Side-chain changes in a nanobody directed at HypA

The site on the bacterial nickel metallochaperone HypA presents a mixed chemical problem. A strand carrying both acidic and basic side chains lies beside a polar stretch of helix and several hydrophobic residues, so a binder has to accommodate charge, hydrogen bonding and nonpolar packing in a small space. All structures here are computed, and every statement about binding comes from a prediction, not a measurement.

Target sequence: MHDLHEADRILKLVLDHAERNNFKKVTKIIIGLGNIIEHGLNIDPDNLKFNISMLARETKADEAEIVVEKIDGDTWELKEIEGDKNI

Starting nanobody: EVQLLESGGGEVQPGGSLRLSCAASGFTISSHAMSWYRQAPGKQREWVSTIRSDGRTYYAESVKGRFTISRDNAKNTLYLQMSSLRAEDTAVYYCARGIYEGDVFIRGSPDVWGQGTLVTVKP

Computed backbone of the complex, before any changes:
Amino acid sequence: MHDLHEADRILKLVLDHAERNNFKKVTKIIIGLGNIIEHGLNIDPDNLKFNISMLARETKADEAEIVVEKIDGDTWELKEIEGDKNI
Amino acid sequence: EVQLLESGGGEVQPGGSLRLSCAASGFTISSHAMSWYRQAPGKQREWVSTIRSDGRTYYAESVKGRFTISRDNAKNTLYLQMSSLRAEDTAVYYCARGIYEGDVFIRGSPDVWGQGTLVTVKP
Repeated sequence: MHDLHEADRILKLVLDHAERNNFKKVTKIIIGLGNIIEHGLNIDPDNLKFNISMLARETKADEAEIVVEKIDGDTWELKEIEGDKNI
Repeated sequence: EVQLLESGGGEVQPGGSLRLSCAASGFTISSHAMSWYRQAPGKQREWVSTIRSDGRTYYAESVKGRFTISRDNAKNTLYLQMSSLRAEDTAVYYCARGIYEGDVFIRGSPDVWGQGTLVTVKP
């Protein structure tokens, strides 16, 4: 599924930012999602959230709140992460 | 030297208003995300509000509709207008400079903090 591939790319970027900032936990992820069409279908925001949450299990981003905002264009962007340096 | 200095704290009755100021020196506040945090006695510091370099504003749910973050770029000063104050708003309020990595805002990792200003809402 192309949704799973994009979810993996997004999560890897999130975890890279978390590592660089010494976060122990990622608590929130905000993603901008445009009109990405794969095999005749738009990427569904709810499926993207679900796939990221599944891939995030047992990572620093496990149980993070995932927000998907609509943006213009045919791509996605990572807008923000929130993390906590203390557990 | 980069510095943030908060002022405007004090005692206020419930339902009252205060405006906090944060004077920045050593950098241009409009080039950064700027935030307010607060720490009540015996509690962990918590995020209150952020204004991003592009002017977008964000608020913790507990303060939405009561607090307004703003800035004056000519004075290099960040503000927090607080209204409808409640006892649970009693805290030391801190101004903080946030960071970006590329276009990604990294919340929870401020790199500069002020010394804080005390706000007390009387019971």

Numbering is sequential along each chain and follows no antibody scheme. In the starting design, CDR3 residues F105 and R107 pair their backbones with target K79, I81 and G83. Binder V104 and I106 pack between strand and helix, with I106 against target H17, N21, F23 and I81, while binder E101 reaches the helix. Each step modifies the working design, meaning the best so far, and is compared with it.

1. Checked computationally, F to D at position 105 with S to G at position 109 looks like a downgrade. Binder F105 rests against target E80, while binder S109 touches target F23 and hydrogen-bonds to K85. The variant has no reliable pose, but aspartate may be repelled by the nearby glutamate, and glycine lacks the serine hydroxyl.

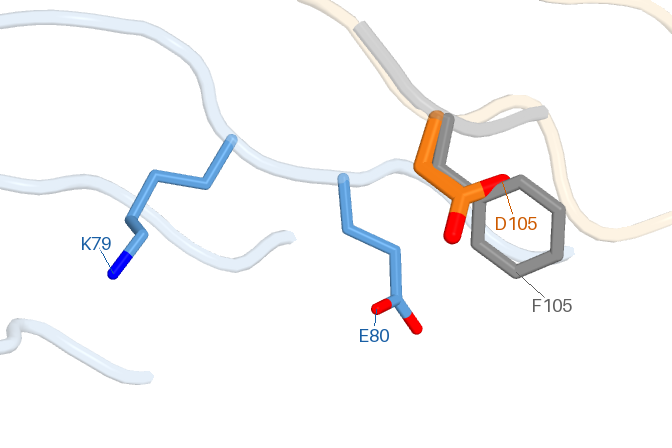
F to D at position 105 near target K79 and E80, with the old side chain gray, the new one orange and the target residues blue. Each close-up shows one of several predicted models, with close polar atoms joined by dashes; some don't hold up in repeat predictions, and the text doesn't count them.

2. The predicted verdict on R to F at position 52 with G to F at position 108 is reduced binding. Binder R52, in CDR2, only grazes target K79 and E80, as binder G108 does target F23, G83 and K85. The rings may be too bulky for these margins, although their placement is uncertain.

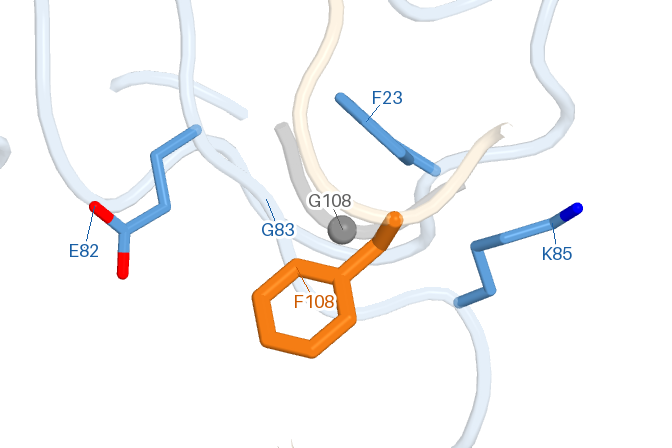
G to F at position 108, with target F23, E82, G83 and K85.

3. With R to Y at position 107 and S to K at position 109, the modelled association seems to deteriorate. Tyrosine cannot reproduce the salt bridges from binder R107 to target E80 and E82, and lysine would put a positive charge where serine bonds to target K85. Either could contribute, but the new contacts are unresolved.

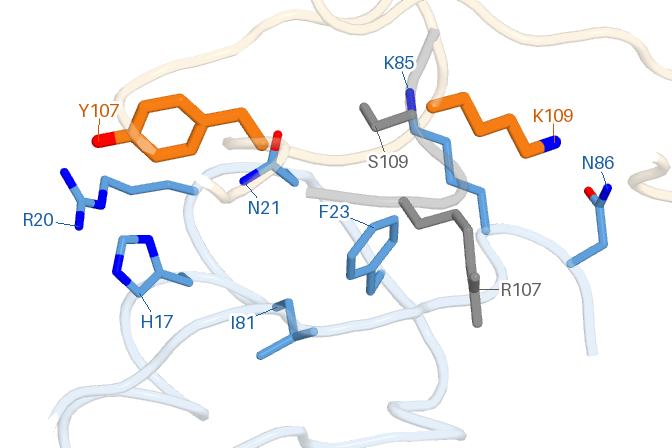
R to Y at position 107 and S to K at position 109, overlaid on the earlier pose, with target residues including H17, F23, I81 and K85.

4. In the calculation, F to R at position 105 with R to Y at position 107 looks like a setback. The pair replaces the ring lying against target E80 and again removes the salt bridges. Arginine at 105 might in principle pair with that glutamate, but no dependable structure shows it doing so.

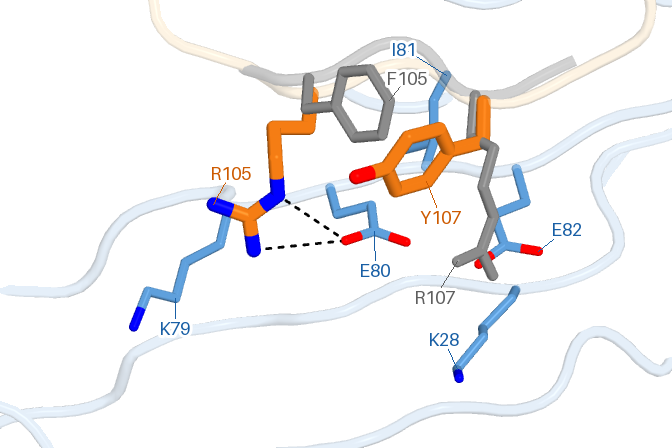
F to R at position 105 and R to Y at position 107, with target K28 and K79 through E82.

5. The computed verdict on E to I at position 101 with F to Y at position 105 is weaker binding. Binder E101 hydrogen-bonds to target H17 and N21 and forms a salt bridge with R20. An isoleucine side chain can do neither, whereas tyrosine preserves the ring at 105. The lost glutamate is thus the likelier cause, though the pose is uncertain and the changes are not separated.

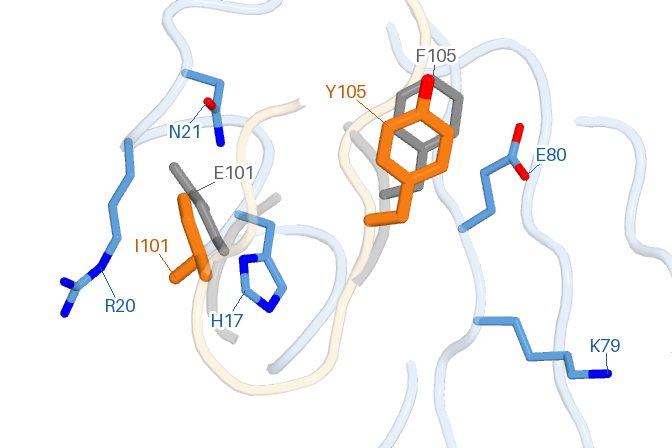
E to I at position 101 and F to Y at position 105, with target H17, R20, N21, K79 and E80.

6. With E to I at position 101 and V to T at position 104, the predicted association weakens. Binder V104 packs against target H17, L78 and E80. Threonine has a similar shape, but burying its hydroxyl may add a cost to the loss of the glutamate. The variant cannot be placed reliably.

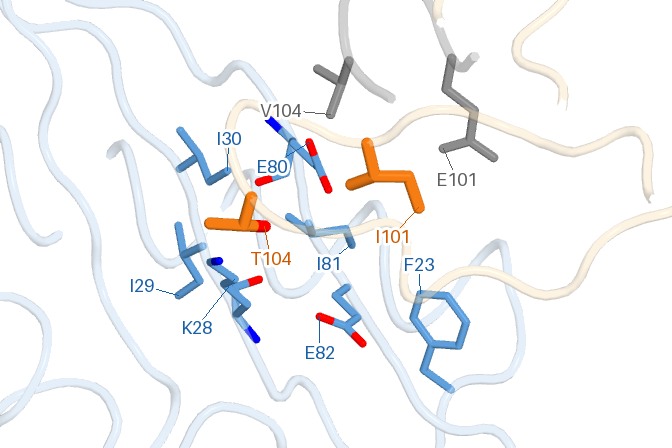
E to I at position 101 and V to T at position 104, overlaid on the earlier pose, with target residues including F23, K28 and E80.

7. On computation, I to V at position 29 with S to D at position 109 looks like a downgrade. Binder I29, in CDR1, has no consistent contact with the target. Aspartate at 109 could attract target K85, yet may be poorly tolerated beside the nonpolar ring of target F23. Without a trustworthy pose, the cause stays open.

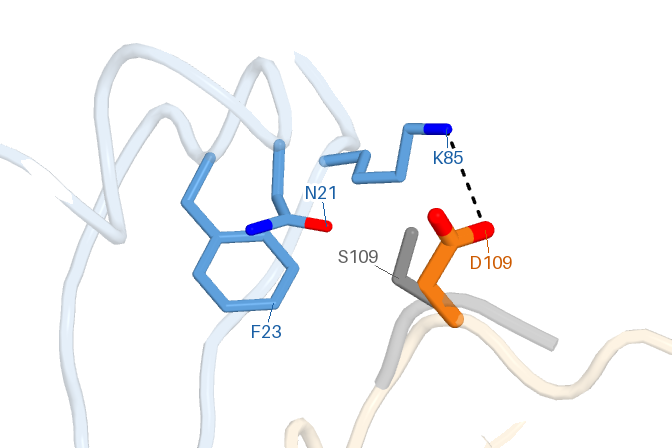
S to D at position 109, with target N21, F23 and K85.

8. The predicted verdict on R to N at position 107 is improved binding. Arginine forms salt bridges with target E80 and E82 but also lies near the positive charge of target K28. Asparagine keeps the packing on both glutamates and the backbone bonds to target I81 and G83, and it hydrogen-bonds to E80. Binder S109 also gains contact with target N21. A shorter, neutral amide apparently serves the acids without repelling the lysine, and N107 enters the working design.

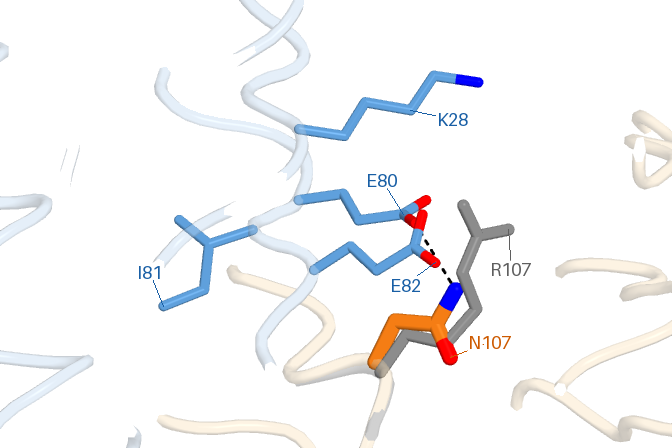
R to N at position 107, with target K28, E80, I81 and E82.

9. With Y to E at position 58 and V to T at position 104, the modelled association deteriorates sharply. Binder Y58, in CDR2, only brushes target I30 and E69, whereas binder V104 is packed into the interface. Added polarity at 104 is a plausible cause, but the new geometry is uncertain and the glutamate may contribute.

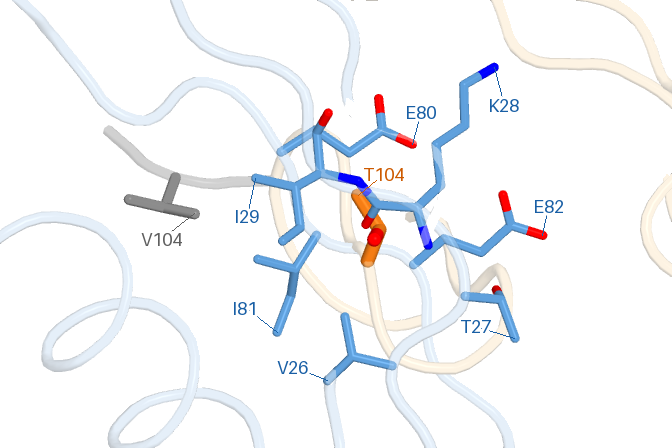
V to T at position 104, overlaid on the earlier pose, with target residues including K28, E80 and I81.

10. Evaluated computationally, R to K at position 52 with N to Y at position 107 looks like a loss. In the working design, binder R52 hydrogen-bonds to the backbone of target K79. Lysine keeps the charge but may miss that bond, and tyrosine may fit less well than the small amide against target E80 and E82. No firm pose supports either reading.

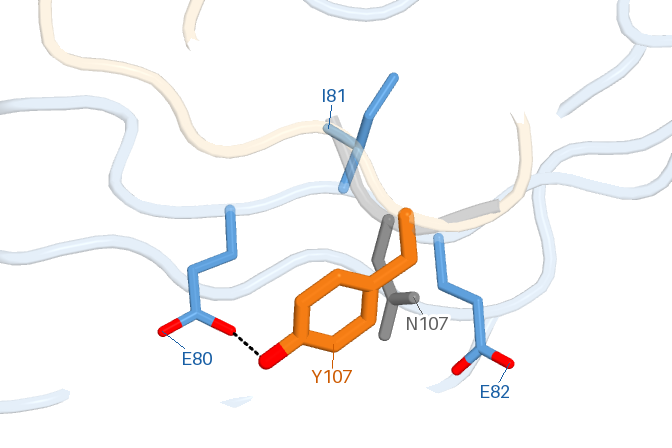
N to Y at position 107, with target E80, I81 and E82.

11. The computed verdict on E to I at position 101 with V to T at position 104, now alongside N107, is greatly reduced binding. As in step 6, no reliable complex emerges. The asparagine apparently cannot compensate for removing polar bonds to the target helix while altering the neighbouring packing.

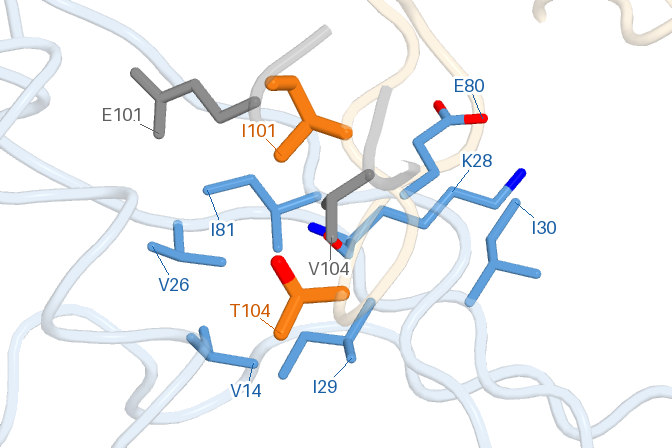
E to I at position 101 and V to T at position 104, overlaid on the earlier pose, with target residues including V14, K28 and I81.

12. With V to P at position 104 and G to E at position 108, the predicted association falls steeply. These positions flank the binder segment that pairs with the target strand. Proline restricts the backbone, and glutamate replaces a flexible glycine near target F23, G83 and K85. Either might distort the pairing, although the resulting structure is unsettled.

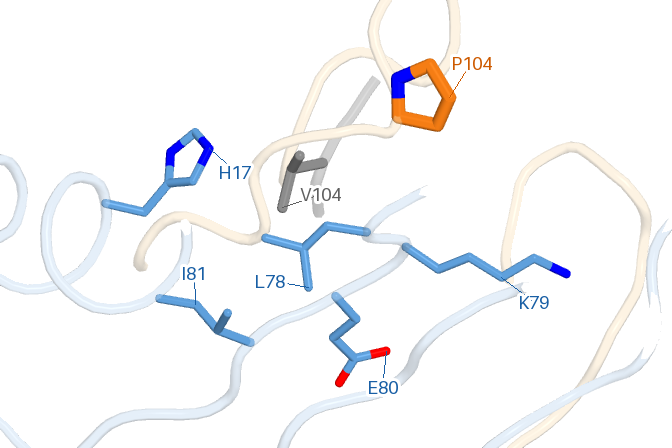
V to P at position 104, overlaid on the earlier pose, with target H17 and L78 through I81.

13. In the model, R to Y at position 52 with N to R at position 107 looks like a downgrade. The pair replaces the arginine bonded to the backbone of target K79 and reverses step 8. That reversal could suffice, so with no dependable pose the tyrosine's effect remains unknown.

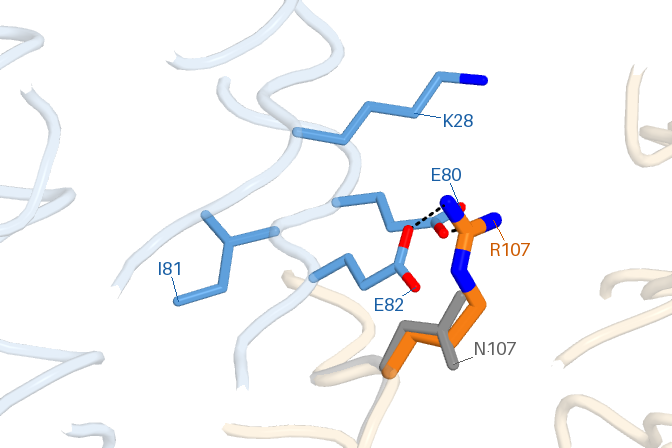
N to R at position 107, with target K28, E80, I81 and E82.

14. The predicted verdict on G to S at position 108 is reduced binding. Glycine makes only glancing contact with target F23, G83 and K85, and the variant cannot be positioned with confidence. Since even serine is disfavored on its own, the loop may need glycine's small size or backbone freedom, which would also fit steps 2 and 12.

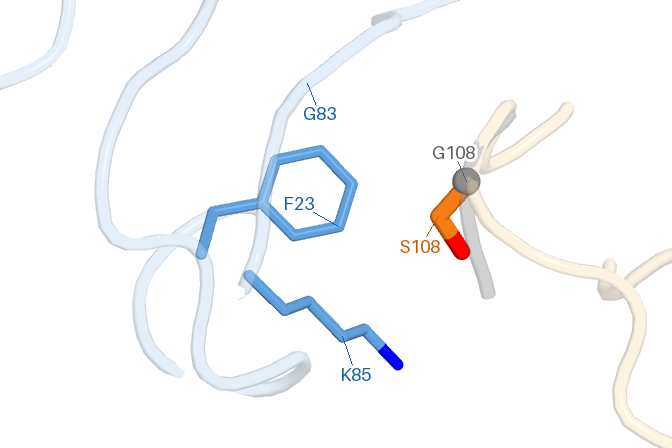
G to S at position 108, with target F23, G83 and K85.

15. With N to T at position 107, the computed association seems to weaken. Threonine retains the backbone bonds, the hydrogen bond to target E80 and the packing on E82, but no longer packs against E80. Binder E101 gains packing on target R20. The branched side chain may simply cover the two glutamates less well than asparagine does.

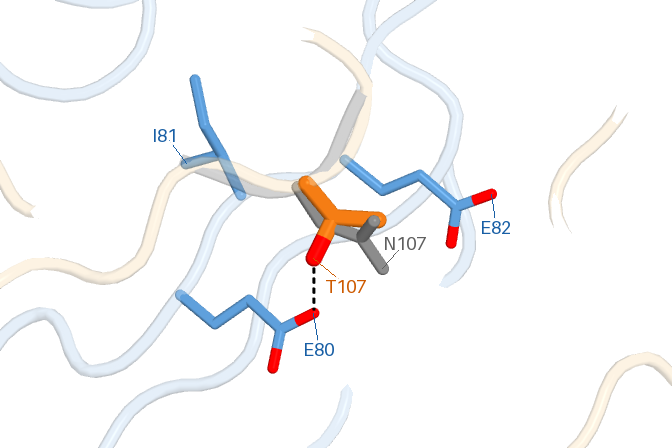
N to T at position 107, with target E80, I81 and E82.

16. Checked computationally, I to K at position 99 with F to Y at position 105 looks like a large upgrade. Isoleucine scarcely reaches target N21, whereas lysine packs against it and donates a hydrogen bond. Tyrosine keeps phenylalanine's backbone bonds to target K79 and I81 and its packing on E80. Binder R56 also ceases to lie near the like charge of target K79. The lysine offers the clearest explanation, but neither change is tested alone. Both are carried forward.

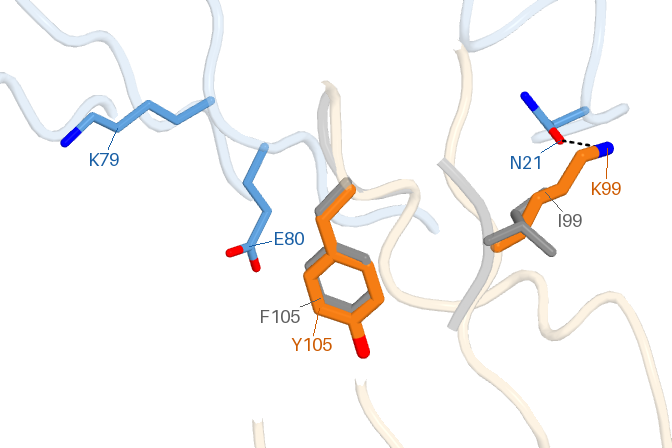
I to K at position 99 and F to Y at position 105, with target N21, K79 and E80.

17. The predicted verdict on S to K at position 53 with Y to E at position 58 is improved binding. Local contacts do not explain it: neither original residue has a steady contact, binder K53 gains none, and binder E58 approaches the like charge of target E82. Elsewhere, framework R45 gains packing and a backbone bond with target I87, and framework W47 packs against target K85, while binder S109 loses its contacts with target N21 and K85. A shift that engages the framework may account for the gain. Both changes join the working design.

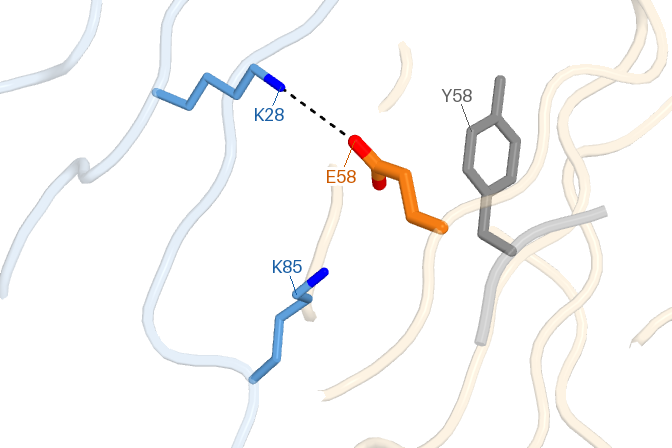
Y to E at position 58, with target K28 and K85.

18. With N to R at position 107, the modelled association deteriorates greatly. Asparagine now hydrogen-bonds to both target E80 and E82. Arginine forms salt bridges with them instead, but the backbone bond to target G83 disappears, as do the framework contacts with target K85 and I87. The longer side chain appears to gain its charge pairs at the expense of the wider fit.

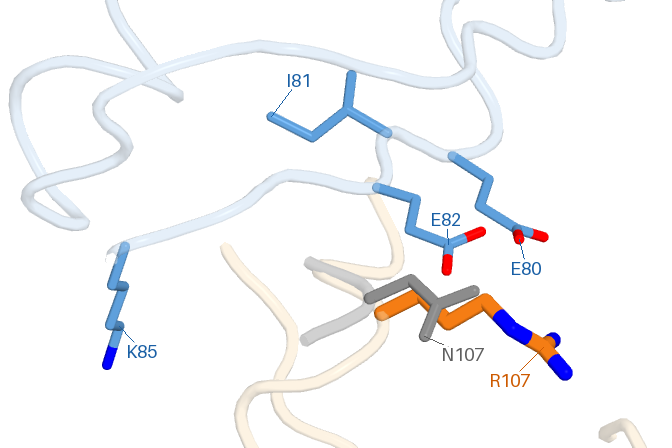
N to R at position 107, with target E80, I81, E82 and K85.

The best design is the one from step 17, carrying K53, E58, K99, Y105 and N107. It is predicted to bind far better than the start, and its interface is modelled with confidence.

Final sequence: EVQLLESGGGEVQPGGSLRLSCAASGFTISSHAMSWYRQAPGKQREWVSTIRKDGRTEYAESVKGRFTISRDNAKNTLYLQMSSLRAEDTAVYYCARGKYEGDVYINGSPDVWGQGTLVTVKP

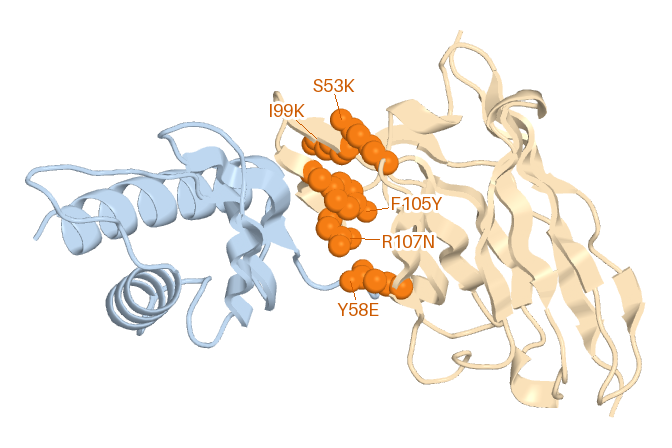
The final complex, with the target pale blue, the binder pale orange and the side chains that differ from the start as orange spheres.

The predictions favor a CDR3 whose backbone at positions 105 and 107 pairs with target K79, I81 and G83. Around that pairing they favor nonpolar V104 and I106, an aromatic ring at 105, a neutral amide at 107 and glycine at 108, with binder K99 and E101 supplying polar bonds to the target helix. Further support comes from salt bridges of binder R52 and R56 to target E80 and E69, respectively, and from framework R45, W47 and W113 against the target loop bearing K85 and I87.

Single changes argue against arginine or threonine at 107 and serine at 108. Paired changes suggest, less firmly, avoiding loss of the acid at 101, threonine or proline at 104, charge at 105 or 109, and replacement of R52. The case for I106 rests on its contacts alone. Overall, the predictions favor intact backbone pairing and well-fitted polar side chains over matching every target charge with its opposite.